# A nanobody against a PqqD family chaperone from lasso peptide biosynthesis

The surface this nanobody covers is mostly β-strand, with exposed aromatic and aliphatic side chains, an acidic loop on one side and a hydrophobic patch against a helix on the other. It belongs to the lasso peptide biosynthesis PqqD family chaperone of Actinomycetes. Every structure and every change in binding described here is computed, not measured.

Target sequence: MMLALPREVVLTETESGAVLLNERDGRFWRLNGSGTVALRLLLEGRTPQEAAERLSGGERFRERALADVRGLVDALRAAGLVVVR

Starting nanobody: QVQLVESGGGMVQPGGSLRLSCAASGFTFSDDFMAWVRRAPGKGPEWVSTILDDGSNTYYADSVKGRFTISRDNAKNTLYLQMNSLKPEDTALYYCARESFSEGGNLESPEIYWGQGTQVTVSS

Co-folded model of the target and the binder:
Amino acid sequence: MMLALPREVVLTETESGAVLLNERDGRFWRLNGSGTVALRLLLEGRTPQEAAERLSGGERFRERALADVRGLVDALRAAGLVVVR
Amino acid sequence: QVQLVESGGGMVQPGGSLRLSCAASGFTFSDDFMAWVRRAPGKGPEWVSTILDDGSNTYYADSVKGRFTISRDNAKNTLYLQMNSLKPEDTALYYCARESFSEGGNLESPEIYWGQGTQVTVSS
Repeated sequence: MMLALPREVVLTETESGAVLLNERDGRFWRLNGSGTVALRLLLEGRTPQEAAERLSGGERFRERALADVRGLVDALRAAGLVVVR
Repeated sequence: QVQLVESGGGMVQPGGSLRLSCAASGFTFSDDFMAWVRRAPGKGPEWVSTILDDGSNTYYADSVKGRFTISRDNAKNTLYLQMNSLKPEDTALYYCARESFSEGGNLESPEIYWGQGTQVTVSS
């Protein structure tokens, strides 16, 4: 799975996480710190499993972290903030 | 109890400038993102610009980049829009918008509150 930002979506990292802006309609979303790390890894071409491993610090708690990463991807896609290529 | 009061609109010739203000009350202004949205006659709302809570990041629609500057004064609870090089297509009712986020979740969209708007008319 390879994720990308649509042309109209801008990601700006902040001290507390990130902001996603849809420049077509001006809608904003806020990501927390762990969500920002996950999204950056996925945009770089890492798998949800790899992102979950990074967030969980290895194999411990990986199942929960993977569920959280997959949930985030679903939410981002539903909001029109990412596409699969 | 949230109040957003826009001012500074008026009539100007093409190429002119105006500075819009928005006085905010009833909430902690420095906690929220603020935006300007405009509505031209016969059209739906068009996002113009957004500024983050501490003023460190600003964003602009392509149609206004380089001509408009958003700013905020958190000590005075006031949002501003400096509009330069105005064009007839900038004619619209300009609204101040408050974008409020609740705590929680990995991904949040804001709740949005609107002012009454101030009219900008650019005509020769």

Residues are numbered sequentially along each chain, not by an antibody scheme. In the starting model, the binder's Phe33, Thr50, Leu52 and Tyr59 gather around target Phe28. Framework residues Trp47 and Lys65 meet the loop around target Glu23, while CDR3 runs alongside target Trp29 through Asn32. Each variant is made from the working design, the best so far, and compared with it.

## CDR3 beside target Trp29

The first variant changes binder serine 109, which rests against target Trp29, to tryptophan. Predicted affinity is much lower. The model finds no reliable pose, so crowding by the rigid indole is only a possible explanation.

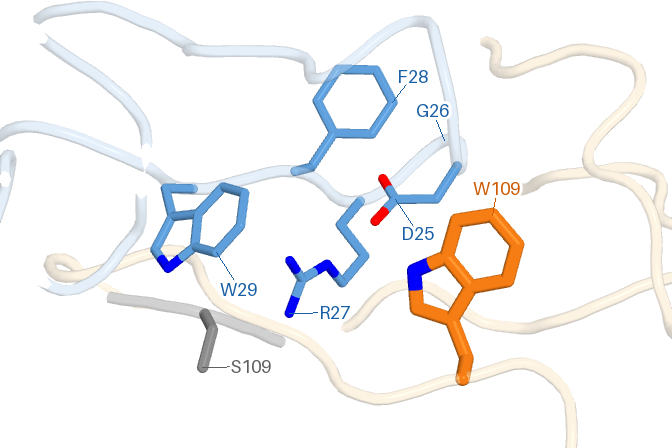
Serine 109 to tryptophan, overlaid on the earlier pose near target Arg27, Phe28 and Trp29, with the old side chain gray, the new one orange and target residues blue. The close-ups each come from a single predicted structure, whose polar contacts are dashed; the text follows the consensus of the predictions, so the two can differ.

The next substitution takes the same Trp29 neighbor, serine 109, to arginine. Predicted affinity is higher, and this becomes the working design. Arg109 lies against target Arg27 and Trp29 and hydrogen-bonds to the backbone of Phe28, although binder Phe101 loses contact with Trp29. A long, flexible chain ending in hydrogen-bond donors probably suits a site that offers both an aromatic face and exposed backbone.

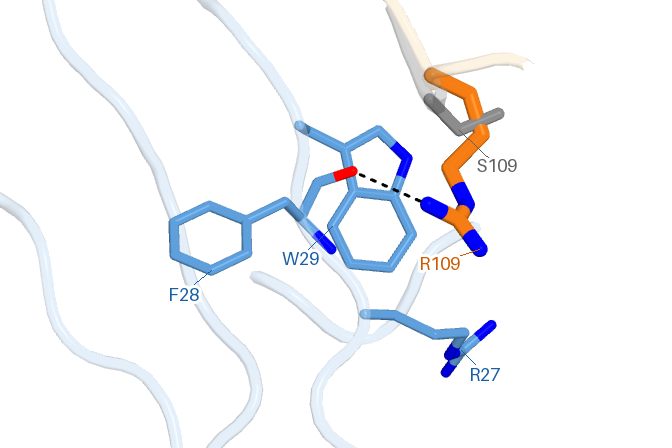
Serine 109 to arginine, with target Arg27, Phe28 and Trp29.

Arginine 109 to serine is now paired with proline 110 to valine. The arginine spans target Arg27 to Trp29, and the proline only grazes Phe28. The pair gives a far lower predicted affinity and no dependable pose. Losing the arginine's contacts likely contributes, but the valine's share cannot be separated.

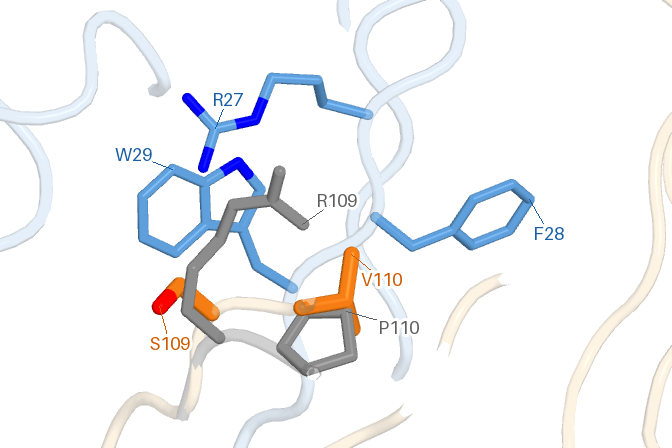
Arginine 109 to serine and proline 110 to valine, beside target Arg27, Phe28 and Trp29.

## The sheet face and the flanks of CDR3

In CDR2, tyrosine 59 hydrogen-bonds to target Thr12 and touches Leu21 and Phe28. Changing it to leucine lowers predicted affinity. Leu59 keeps both nonpolar contacts but has no hydroxyl for Thr12, a plausible cause of the decline. Elsewhere, binder Asp62 sits near the like-charged target Glu23, and binder Trp47 and Leu52 lose their contacts with target Asp25 and Phe28, respectively.

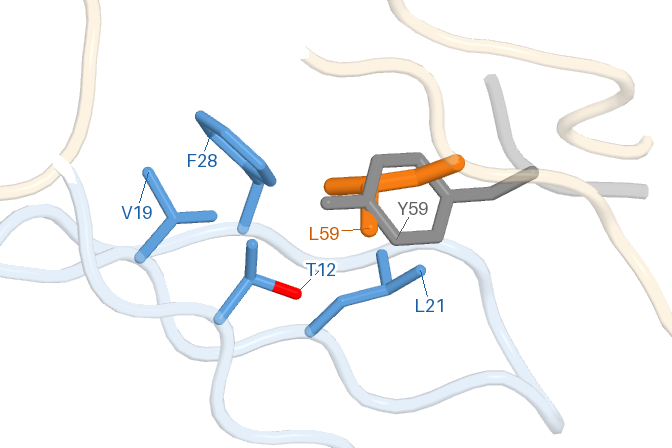
Tyrosine 59 to leucine, among target Thr12, Val19, Leu21 and Phe28.

Glycine 105 to histidine, at the fringe of target Asn32, comes with arginine 109 to tryptophan, at the Arg27 to Trp29 site. Predicted affinity falls sharply, and the binder cannot be placed with confidence. Tryptophan at 109 also fares badly alone, so this says little about the histidine.

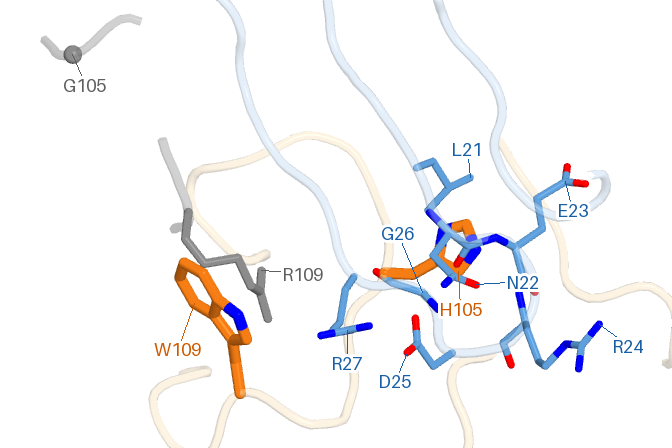
Arginine 109 to tryptophan and glycine 105 to histidine, overlaid on the earlier pose with target Leu21 through Arg27.

Binder isoleucine 112, which has no stable contact with the target, is changed to threonine. The result is a higher predicted affinity, and Thr112 joins the working design. It makes no stable contact either, but the interface shifts. Binder Glu99 and Phe101 now meet target Phe28 in place of Thr50, Leu52 and Tyr59, and binder Asn57 reaches target Thr12. The effect may be indirect, through the way CDR3 settles.

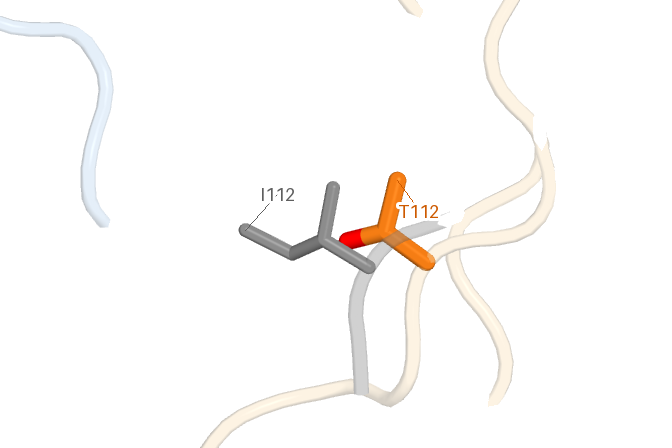
Isoleucine 112 to threonine, with no target residue near enough to draw.

Another variant combines asparagine 106 to threonine with arginine 109 to leucine. Asn106 shares a backbone hydrogen bond with target Asn32, and Arg109 donates one to the backbone of Phe28. Predicted affinity is much lower, with no trustworthy pose. Leucine's side chain cannot replace the arginine's bond, which may explain the loss, though neither substitution is isolated.

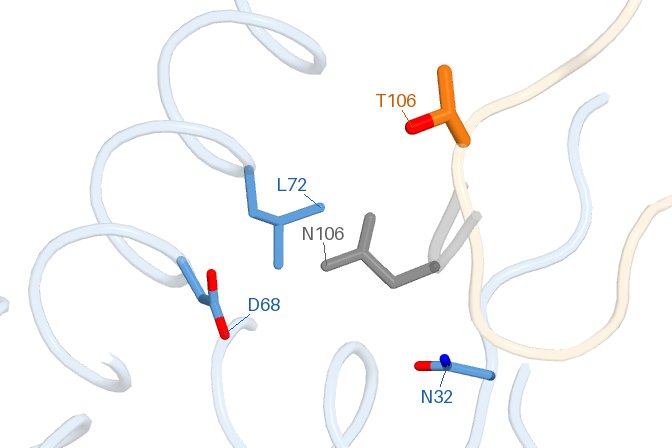
Asparagine 106 to threonine, overlaid on the earlier pose near target Asn32, Asp68 and Leu72.

Leucine 52 to histidine alters a CDR2 residue that leans on target Val19. This single change lowers predicted affinity greatly and leaves the pose unresolved. A flat, polar imidazole is presumably a poor substitute for leucine against an aliphatic side chain.

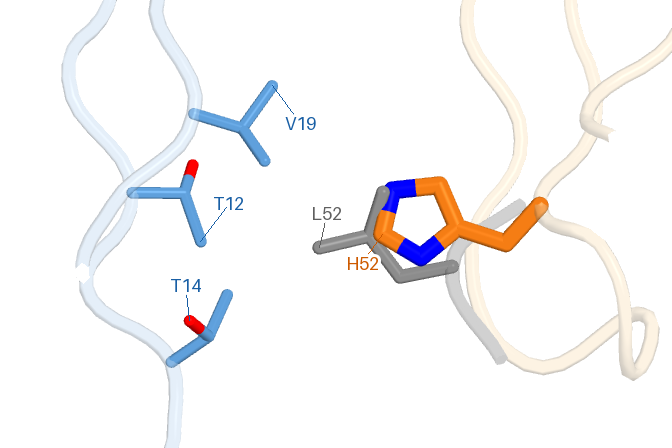
Leucine 52 to histidine, near target Thr12, Thr14 and Val19.

## Around target Arg30

Binder Phe101 contacts target Phe28 and Arg30, while binder Glu108 holds Arg30 through both a backbone hydrogen bond and a salt bridge. With phenylalanine 101 to leucine and glutamate 108 to aspartate, predicted affinity is far lower. No convincing complex emerges. Leucine lacks the flat ring, and aspartate keeps the charge with less reach; either could matter.

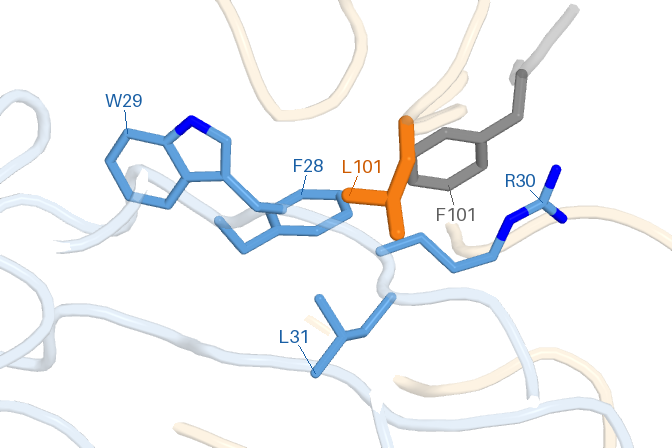
Phenylalanine 101 to leucine, overlaid on the earlier pose beside target Phe28 through Leu31.

The same two partners of Arg30 change again, now as phenylalanine 101 to histidine and glutamate 108 to aspartate. Predicted affinity drops steeply, and the pose is uncertain. A smaller, polar ring does not rescue the pair, but since both variants carry Asp108, the responsible position remains unknown.

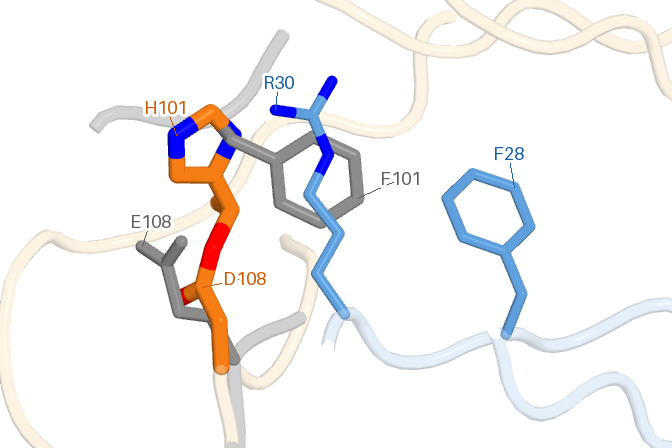
Glutamate 108 to aspartate and phenylalanine 101 to histidine, with target Phe28 and Arg30.

Glutamate 108 to serine and arginine 109 to isoleucine replace neighbors that together cover target Arg27 through Arg30. The variant has a much lower predicted affinity and no settled placement. Neither new side chain can make its predecessor's salt bridge or reach as far, which probably loosens CDR3 from this strand.

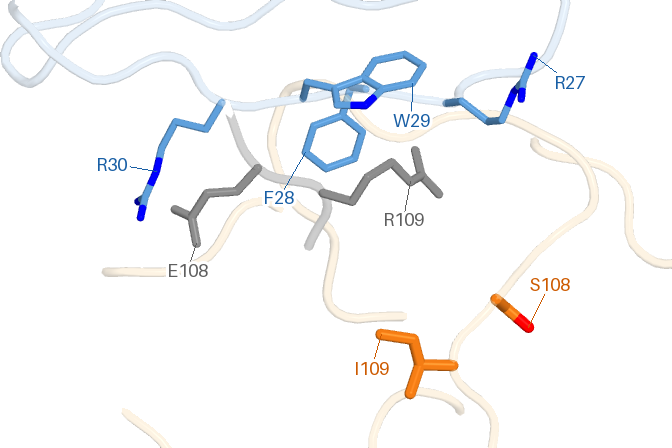
Arginine 109 to isoleucine and glutamate 108 to serine, overlaid on the earlier pose along target Arg27 through Arg30.

## Across CDR2 and CDR3

Asparagine 57 to glutamine is tried with serine 102 to glycine. Binder Asn57 touches target Thr12, and Ser102 just brushes Arg30. Predicted affinity is essentially unchanged, and neither substitution is kept. Gln57 still meets Thr12 and Gly102 has no consistent contact, so little appears to be gained or lost.

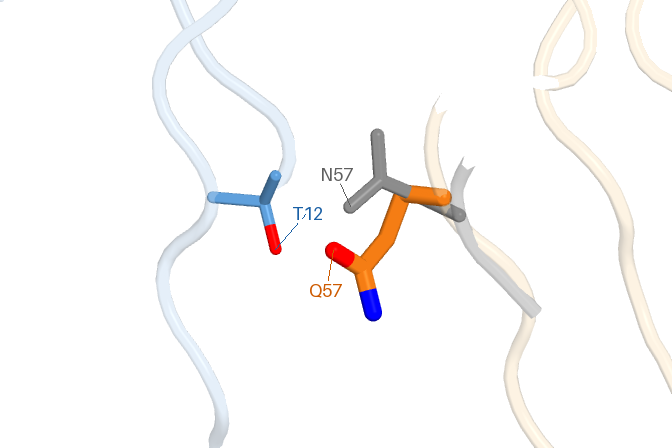
Asparagine 57 to glutamine, beside target Thr12.

Next come tyrosine 59 to tryptophan and glycine 105 to tyrosine. Tyr59 bonds to target Thr12 and rests on Leu21, while Gly105 skims Asn32. Predicted affinity comes out lower. Trp59 covers Thr12, Val19 and Leu21 without the hydrogen bond, and Tyr105 still only skims Asn32. Binder Leu52 and Asn57 also lose their contacts with Val19 and Thr12. Both replacements at 59 give up the same bond, which suggests that it matters, although Tyr105 may contribute here.

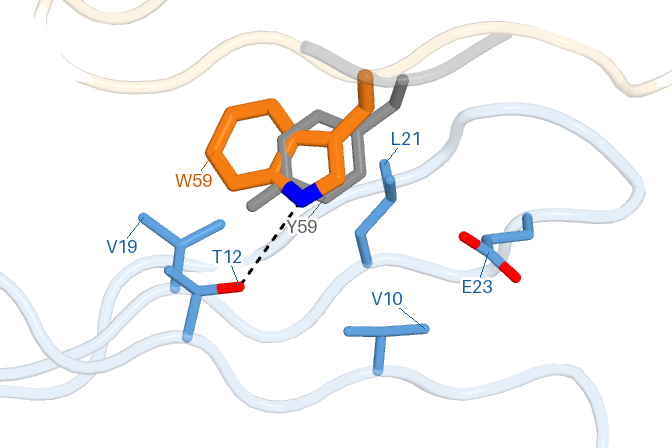
Tyrosine 59 to tryptophan, among target Val10, Thr12, Val19, Leu21 and Glu23.

Leucine 52 to glutamine and proline 110 to glycine change residues that now sit against target Val19 and Phe28, respectively. A far lower predicted affinity follows, without a reliable pose. Polarity at 52 would fit the histidine result, and glycine may also make CDR3 too flexible.

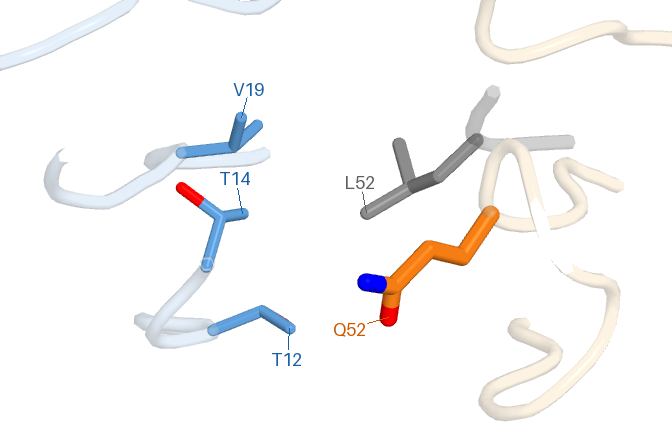
Leucine 52 to glutamine, near target Thr12, Thr14 and Val19.

Glutamate 108 to aspartate and arginine 109 to lysine preserve both charges in the pair that engages target Arg27 through Arg30. Predicted affinity is much lower, and the model cannot settle on a complex. Charge alone seems insufficient: glutamate's length, arginine's guanidinium group or both may be needed.

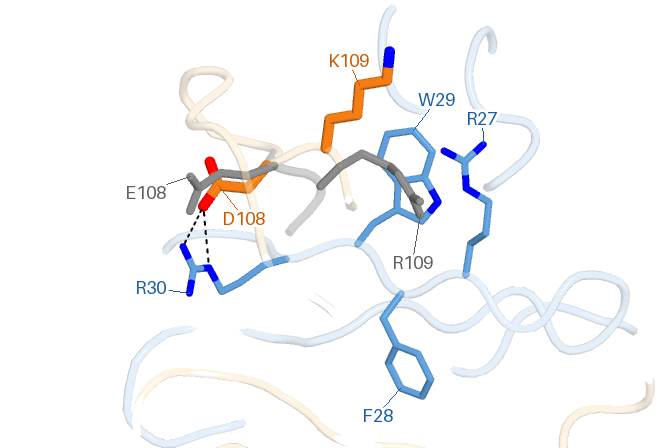
Glutamate 108 to aspartate and arginine 109 to lysine, along target Arg27 through Arg30.

## The helix side and the rim

Serine 102 to glycine is now combined with asparagine 106 to threonine. Ser102 lightly touches target Arg30, and Asn106 pairs with the backbone of Asn32. Predicted affinity is much higher, and both substitutions enter the working design. Thr106 keeps the backbone bond and adds packing against target Asn32 and the helix residue Leu72, while Gly102 stays marginal to Arg30.

Threonine's methyl group plausibly suits the leucine, and glycine may help the loop bend. Neither is tested alone, so the credit belongs to the pair. The result also suggests that Leu109 is the liability in the earlier variant carrying Thr106.

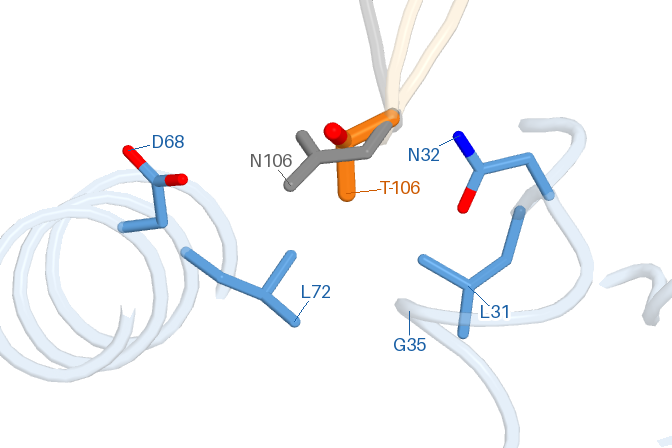
Asparagine 106 to threonine, with target Leu31, Asn32, Gly35, Asp68 and Leu72.

Serine 56 to isoleucine changes a CDR2 position with no persistent target contact. Predicted affinity holds about level, so the serine stays. Isoleucine finds no partner either, and its added hydrophobic surface apparently goes unused.

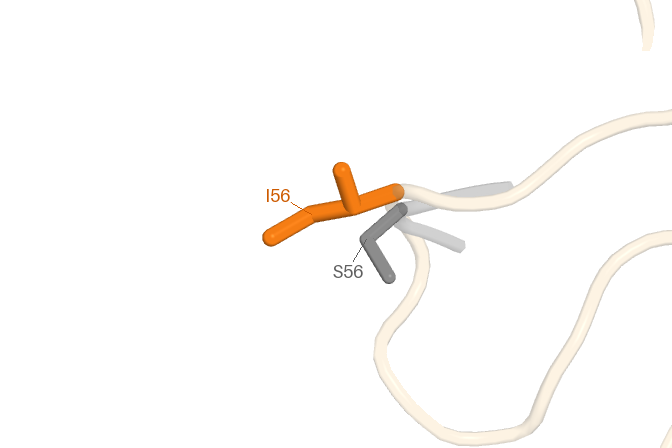
Serine 56 to isoleucine, with no target residue close enough to show.

## Between target Phe28 and Arg30

Binder phenylalanine 101, in contact with both target Phe28 and Arg30, is changed to methionine. This lowers predicted affinity by a wide margin. Met101 keeps Arg30 but loses Phe28, suggesting that a broad aromatic ring bridges the two better than a flexible chain does.

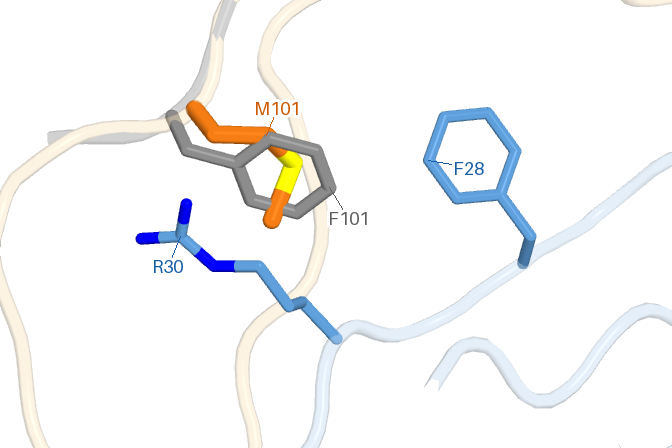
Phenylalanine 101 to methionine, with target Phe28 and Arg30.

## What the target wants

The best design overall carries serine 102 to glycine, asparagine 106 to threonine, serine 109 to arginine and isoleucine 112 to threonine. Its predicted affinity is far higher than that of the start, and its interface is modelled with confidence.

Final nanobody: QVQLVESGGGMVQPGGSLRLSCAASGFTFSDDFMAWVRRAPGKGPEWVSTILDDGSNTYYADSVKGRFTISRDNAKNTLYLQMNSLKPEDTALYYCARESFGEGGTLERPETYWGQGTQVTVSS

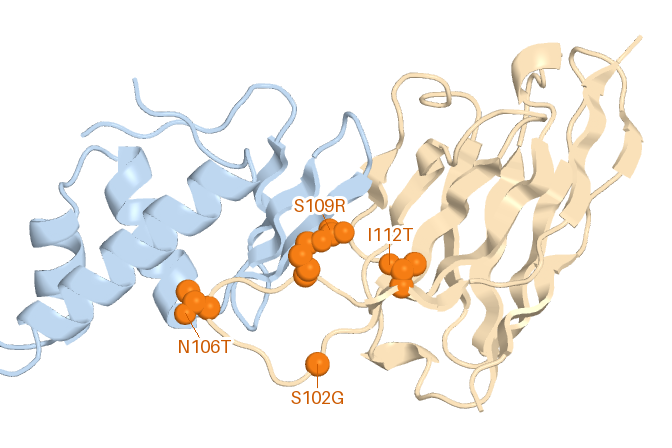
The final complex, with the target pale blue, the binder pale orange and side chains that differ from the start as orange spheres.

The predictions favor a CDR3 that follows the target from Arg27 to Asn32. They prefer arginine at binder position 109 for packing and a bond to the target backbone, and phenylalanine at 101 to span target Phe28 and Arg30. They also favor keeping the Glu108 salt bridge and Pro110, though these are changed only in pairs. Thr106 beside target Leu72 is favored together with Gly102, and Thr112 seems to help indirectly.

On the sheet face, the preference is for nonpolar Leu52 against target Val19 and for Tyr59 with its hydrogen bond to target Thr12. Binder Phe33, Trp47, Lys65 and Leu107 also carry the modelled interface, the last in the hydrophobic patch by the helix, but none is varied.

The predictions argue against polar residues at 52, against tryptophan or aliphatic residues at 109, and against assuming that equal charge or similar hydrophobicity makes a substitution safe. Extra hydrophobic bulk at position 56, out of contact with the target, brings no predicted gain.